Engineer: A phenylalanine stands out among glutamates, lysines and arginines on a mostly helical surface of our target, the bacterial TrpR-like protein YerC/YecD.

The target sequence is: MSRRYRYLNKDFWFSALNKIRHAFLAADNGEEVDKIINAVLTSDEKMKIGRRIEIVEYLLEEAPYEEIVKELKVGKATVISVAKKLEGNKEGYDFIFRRQKKVEREFKQNAYIKVGPSMLLHKKTEYTGFKRKDVKR

The starting nanobody is: QVQLQESGGGLVQPGGSLRLSCIASGRIYRVEIIGWFRQVPGKERTFVSGIRLPGGSTYYVNSVKGRFTISRDRAKNTVYLQMNSLKPEDTAVYYCAALDRLTGEFYWGQGTQVTVSS

Predicted complex (target, then binder):
Amino acid sequence: MSRRYRYLNKDFWFSALNKIRHAFLAADNGEEVDKIINAVLTSDEKMKIGRRIEIVEYLLEEAPYEEIVKELKVGKATVISVAKKLEGNKEGYDFIFRRQKKVEREFKQNAYIKVGPSMLLHKKTEYTGFKRKDVKR
Amino acid sequence: QVQLQESGGGLVQPGGSLRLSCIASGRIYRVEIIGWFRQVPGKERTFVSGIRLPGGSTYYVNSVKGRFTISRDRAKNTVYLQMNSLKPEDTAVYYCAALDRLTGEFYWGQGTQVTVSS
Repeated sequence: MSRRYRYLNKDFWFSALNKIRHAFLAADNGEEVDKIINAVLTSDEKMKIGRRIEIVEYLLEEAPYEEIVKELKVGKATVISVAKKLEGNKEGYDFIFRRQKKVEREFKQNAYIKVGPSMLLHKKTEYTGFKRKDVKR
Repeated sequence: QVQLQESGGGLVQPGGSLRLSCIASGRIYRVEIIGWFRQVPGKERTFVSGIRLPGGSTYYVNSVKGRFTISRDRAKNTVYLQMNSLKPEDTAVYYCAALDRLTGEFYWGQGTQVTVSS
């Protein structure tokens, strides 16, 4: 457990940790996932979680740590921490990455995309992931 | 930079099979999707099949579903397109392509000719 929460007895830790399990299982579809994420997580918490997943994508493709630092603009300590936690936890990330088609069916477009003439790249806009596109797949 | 090198094209009879290979080198971790496009003279390149990295989800244009299979050998950094039950309509130059996860631009191979002749 993080040093931040050591002042709590273990019953408080278990109670809080079980609630995150409830949040992950409560949604029935993509819209409900978005509502739960927006209700429960701050903007900073969403960014931290999303960036960890991006770091893992690079790590699983064997990117050097220094390239991850440069390309994702993250601290080296963060990359090391994510890499260490990934050891022994690969199965959870396998669920995330292997189920990309489910994600595409549940979300008709990315909730967080840049929109405008310079960002209406045909491939990126269509790549919001929920329609089959002959050019982009 | 990602460099792509195709091989495996050739001439086959209708109903025959070919396997295309694409060896990827360089910054493979930049790749979001790697796969195949094809081009008939006088027309634009069209998507055939792709595989998402690292998760391995596969995508196919409807006209090749059930006949073509895309796969990856991670140890060799090679993507394969197994093409079965080939039809004259599959005749084209096949290009390996990789989508850069950060820029959204494609890297392209040199192309390999596939000809299906009755």

How do they meet?

Analyst: Every structure and effect here is computed rather than measured, with each outcome resting on how a model rates the predicted interface. Numbering runs sequentially along each chain, without an antibody scheme.

The binder's CDR1 lays Tyr29 against target Tyr58, Ala63, Pro64 and Glu67, while CDR2 reaches that phenylalanine, Phe97. Binder arginines in all three CDRs and the framework form salt bridges with target glutamates. Each design is compared with the template, the best one so far.

Engineer: What does Pro54Val/Ser57Pro do in CDR2?

Analyst: It is predicted to strengthen binding and becomes the template. Val54 keeps the proline's contacts with target Glu57, Glu61 and Phe97, but not Leu60. Where Ser57 only grazes the target, Pro57 rests against its Arg98 and Lys101, and the pose shifts. Proline may stiffen the loop and meet the hydrocarbon stems of those side chains, but neither substitution can be credited alone.

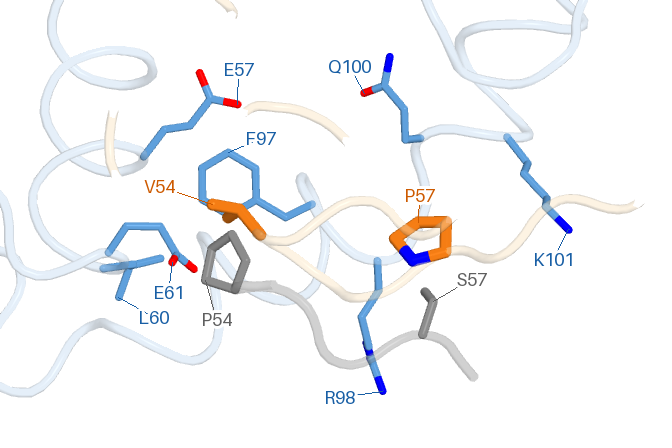
Pro54Val/Ser57Pro, with old side chains in gray, new ones in orange, and target residues including Glu61, Phe97, Arg98 and Lys101 in blue. Here and below, any dashes link polar atoms that lie close in one sampled model; the description keeps to bonds found in a majority of the models.

Engineer: And Pro57Ile?

Analyst: That gives a predicted loss. Isoleucine meets the same target residues, Arg98 and Lys101, in a shifted pose. The contacts don't explain the difference, though proline's backbone constraint might.

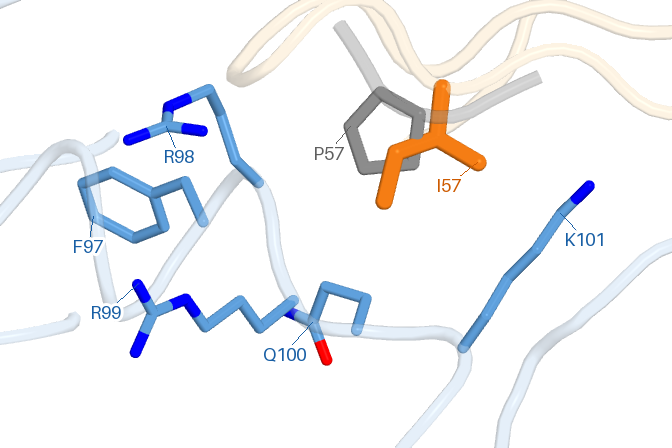
Pro57Ile beside target Phe97 through Lys101.

Engineer: How about Gly35Ile/Leu102Phe?

Analyst: The pair is predicted to weaken binding. In CDR3, Leu102 lies against target Glu71, whereas Phe102 only brushes Glu71 and Tyr58 as the binder moves. CDR1 position 35 has no stable target contact either way, so any effect of its added bulk is probably indirect.

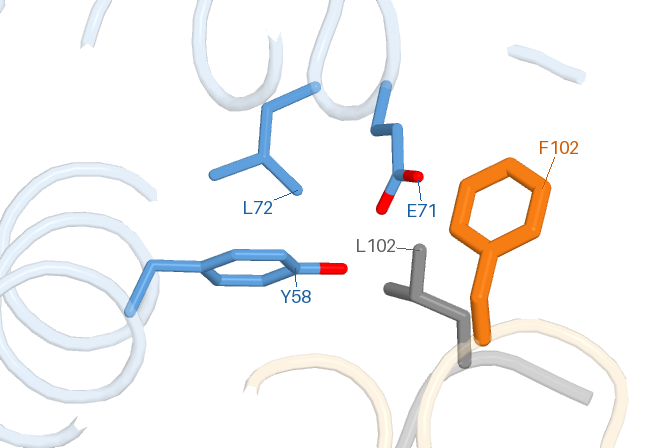
Leu102Phe near target Tyr58, Glu71 and Leu72.

Engineer: What happens with Val54Leu?

Analyst: Predicted binding is about the same, and the template keeps valine. The pose adjusts, and leucine adds target Leu60 to the contacts with Glu57, Glu61 and Phe97. There seems to be room for a longer aliphatic side chain, but no reward for it.

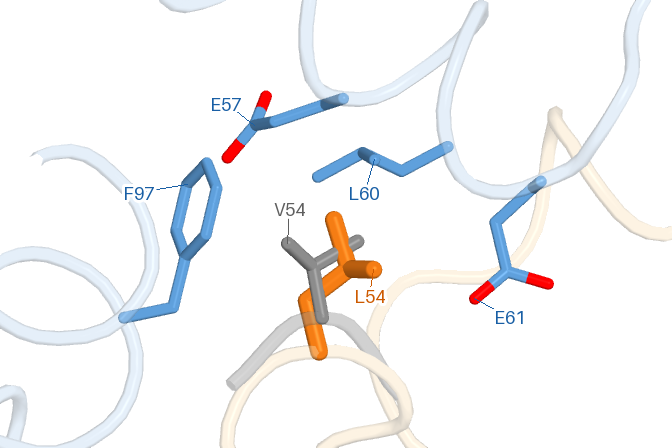
Val54Leu among target Glu57, Leu60, Glu61 and Phe97.

Engineer: And Tyr29Phe/Leu53Phe?

Analyst: The predicted loss is large, and the binder can no longer be placed reliably. Position 29 keeps a ring but loses its hydroxyl, which may matter beside target Glu67. Leu53, in CDR2, only skims target Glu61, and a bulkier ring might disturb that loop. Either substitution could be responsible.

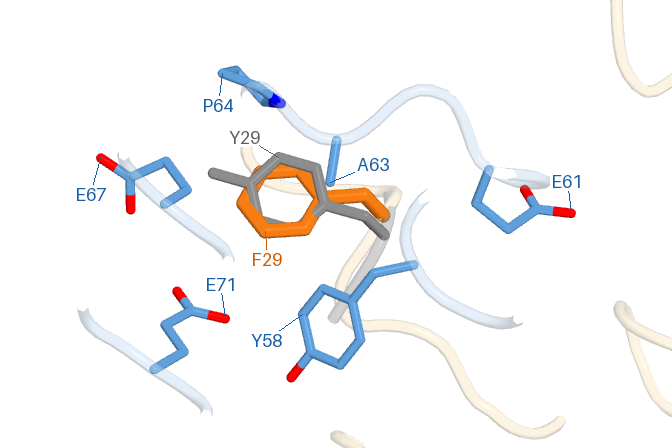
Tyr29Phe, overlaid on the template's pose, with target Tyr58, Ala63, Pro64 and Glu67.

Engineer: What about Arg52Tyr/Leu99Lys?

Analyst: Binding is predicted to weaken. Tyr52 still lies against target Gln100, but a hydrogen bond replaces the salt bridge to Glu104. Neither residue at CDR3 position 99 steadily touches the target. In the shifted pose, Val54 gains a backbone hydrogen bond to target Gln100, while Pro57 and Tyr59 lose their packing against target Lys101 and Glu104, respectively. The missing charge pair is a plausible cause, though not an isolated one.

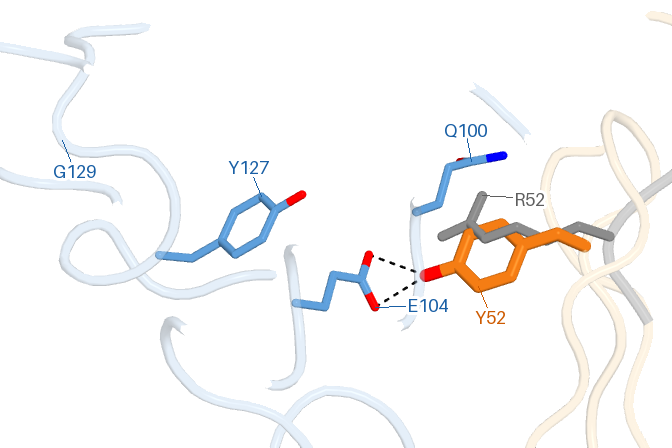
Arg52Tyr with target Gln100, Glu104 and Tyr127.

Engineer: How does Arg52Lys/Val54Ile fare?

Analyst: It also brings a predicted loss. The pose moves, yet Lys52 retains the contact with target Gln100 and the salt bridge to Glu104, and Ile54 touches the same residues as Leu54. The contacts offer no clear explanation. Arginine's broader hydrogen-bonding group may fit better, or isoleucine's shape may fit worse.

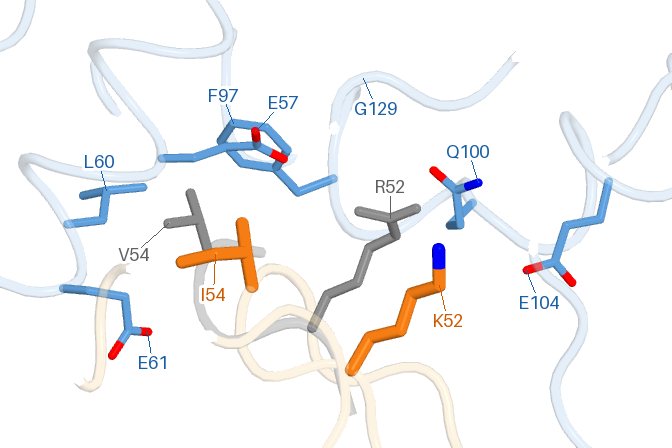
Arg52Lys/Val54Ile with target Glu57, Leu60, Glu61, Phe97, Gln100 and Glu104.

Engineer: And Tyr59Phe/Leu102Glu?

Analyst: This design is predicted to weaken binding sharply, leaving no dependable pose. In the template, Tyr59 of CDR2 rests on target Lys101 and Glu104 and hydrogen bonds to the latter, which a phenylalanine side chain cannot do. Glu102 would also bring negative charge toward target Glu71. Both could contribute.

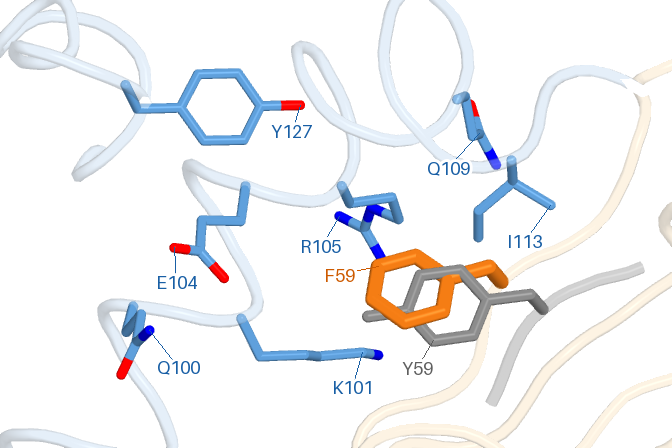
Tyr59Phe near target Lys101, Glu104 and Arg105.

Engineer: What does Pro57Tyr do?

Analyst: It produces a large predicted loss, with the binder's placement uncertain. Tyrosine removes proline's constraint and may be too big for the spot against target Arg98 and Lys101, which would fit isoleucine's milder loss.

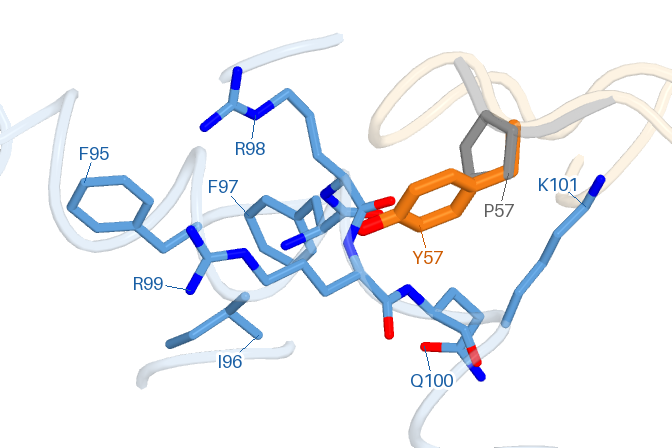
Pro57Tyr, overlaid on the template's pose, beside target Phe95 through Lys101.

Engineer: How about Gly50Ser/Thr58Ile?

Analyst: Predicted binding falls steeply, and no trustworthy pose emerges. Binder Gly50 has no steady target contact, and Thr58 makes a backbone hydrogen bond to target Lys101. A side-chain change need not break such a bond, so one or both substitutions may instead distort CDR2.

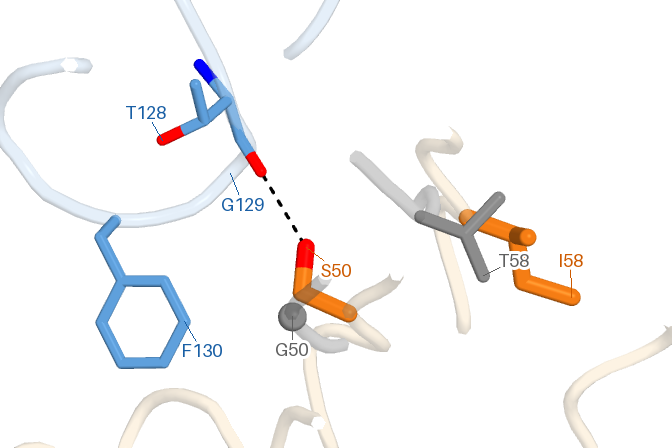
Gly50Ser/Thr58Ile with target Thr128, Gly129 and Phe130.

Engineer: And Leu102Asn/Thr103Tyr in CDR3?

Analyst: There is little predicted change, so the template stays. Asn102 trades leucine's packing for hydrogen bonds to target Tyr58 and Glu71. Thr103 grazes target Asp134, while Tyr103 finds no steady partner. As the pose shifts, Pro57 also loses its packing against target Lys101. The gains and losses may cancel.

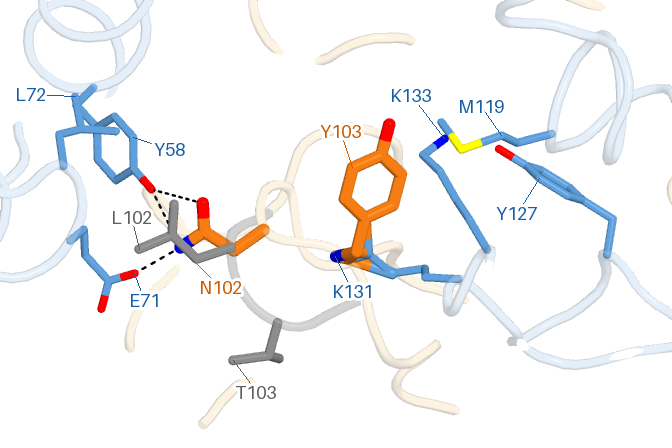
Leu102Asn/Thr103Tyr with target Tyr58, Glu71, Leu72 and Tyr127.

Engineer: What happens with Tyr29Ala?

Analyst: It is predicted to weaken binding greatly, and the pose becomes unreliable. Alanine lacks the ring that spans target Tyr58, Ala63, Pro64 and Glu67. Since this substitution stands alone, it suggests that the tyrosine anchors CDR1.

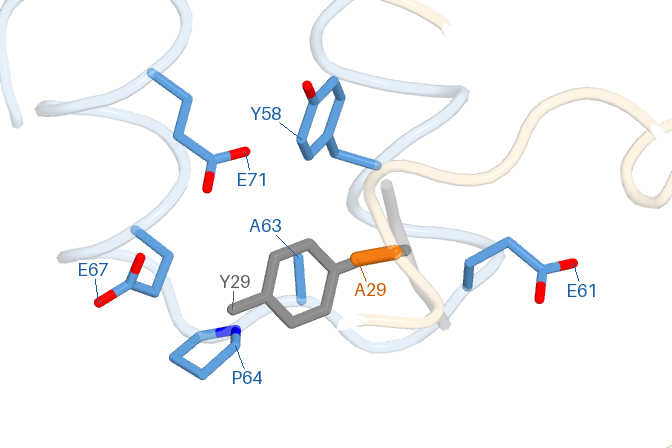
Tyr29Ala, overlaid on the template's pose, with target Tyr58, Ala63, Pro64 and Glu67.

Engineer: What about Gly55Pro/Phe106Tyr?

Analyst: A large predicted loss follows, again without a credible pose. In the template, Gly55 only brushes target Phe97 and Arg98, as Phe106 does target Lys114. Such light contacts explain little. Proline may forbid a CDR2 turn that glycine allows, but the new CDR3 hydroxyl cannot be ruled out.

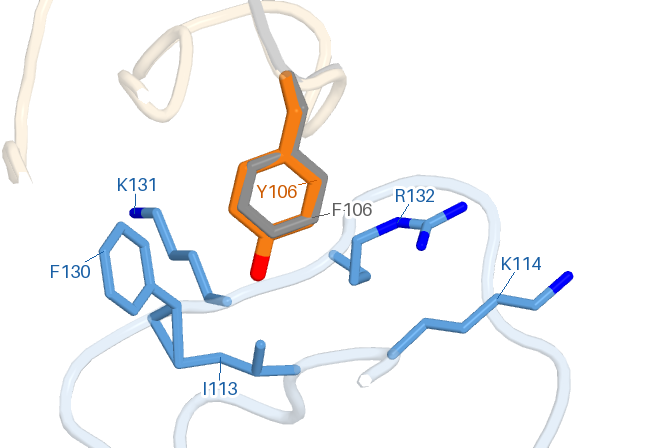
Phe106Tyr, overlaid on the template's pose, near target Ile113, Lys114 and Phe130.

Engineer: And Val54Lys?

Analyst: Binding is predicted to weaken severely, with no well-defined placement. Target Glu57 and Glu61 might seem to invite a positive charge, but valine also lies against Phe97. Given that leucine is tolerated, this spot probably acts as a nonpolar patch, where burying a charge is costly.

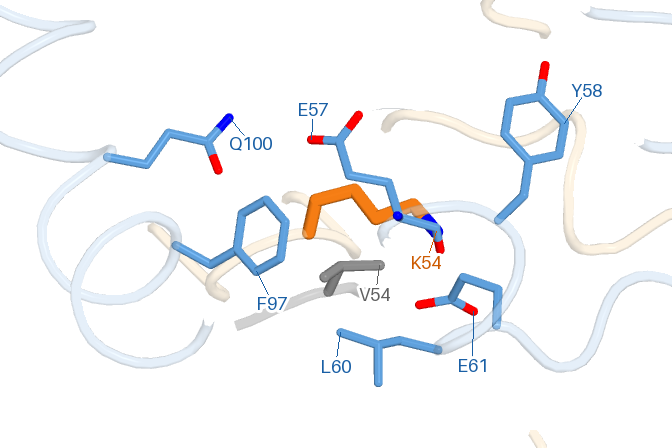
Val54Lys among target Glu57, Leu60, Glu61 and Phe97.

Engineer: How does Asp100Val fare?

Analyst: It gives a predicted gain and becomes the template. Neither side chain at this CDR3 position steadily touches the target, but the pose shifts and binder Tyr29 gains contact with target Glu61. The effect looks indirect: valine may reshape the loop, or removing a negative charge may ease the approach to an acidic surface.

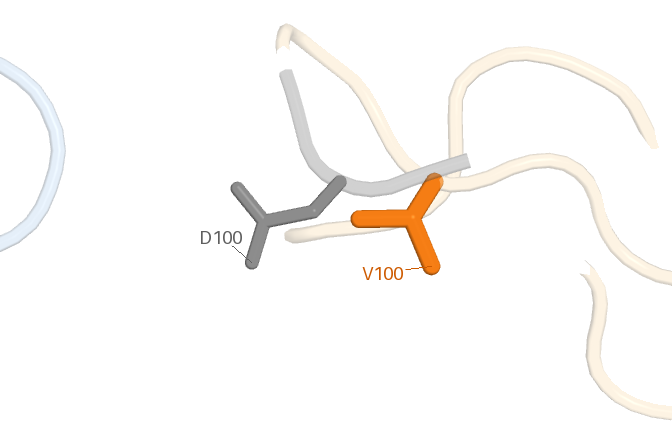
Asp100Val, with no target residue close enough to be drawn.

Engineer: Which design is best overall?

Analyst: The one carrying Pro54Val/Ser57Pro/Asp100Val. It shows a large predicted gain over the start, with moderate confidence in the modelled interface.

Its sequence is: QVQLQESGGGLVQPGGSLRLSCIASGRIYRVEIIGWFRQVPGKERTFVSGIRLVGGPTYYVNSVKGRFTISRDRAKNTVYLQMNSLKPEDTAVYYCAALVRLTGEFYWGQGTQVTVSS

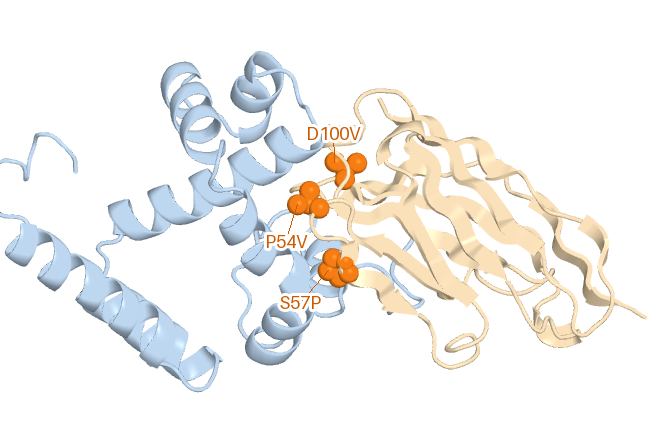
The final complex, with the target in pale blue, the binder in pale orange, and the Pro54Val/Ser57Pro/Asp100Val side chains as orange spheres.

Engineer: So what does this target want from a binder?

Analyst: The predictions favor arginines facing its glutamates. In the final model, binder Arg27 pairs with target Glu67 and Glu71, Arg30 with Glu71, Arg52 with Glu104, and Arg101 with Glu57. Framework Arg72 and Arg74 share target Glu61, and Arg74 also reaches Glu62. Of these arginines, only Arg52 is varied, and never alone.

For packing, they favor a binder with tyrosine at 29, valine or leucine at 54, and compact proline at 57. Binder Thr58 and Tyr59 hydrogen bond to target Lys101 and Glu104, respectively. In CDR3, valine is preferred to aspartate at 100, while Leu99 and Phe106 rest against target Phe130.

They argue against removing the ring at binder position 29, putting lysine at 54, or replacing Pro57 with something bulkier. Less certainly, because the evidence comes from paired substitutions, they favor keeping the hydroxyls of Tyr29 and Tyr59 and the glycines at 35, 50 and 55, and avoiding phenylalanine or glutamate at 102.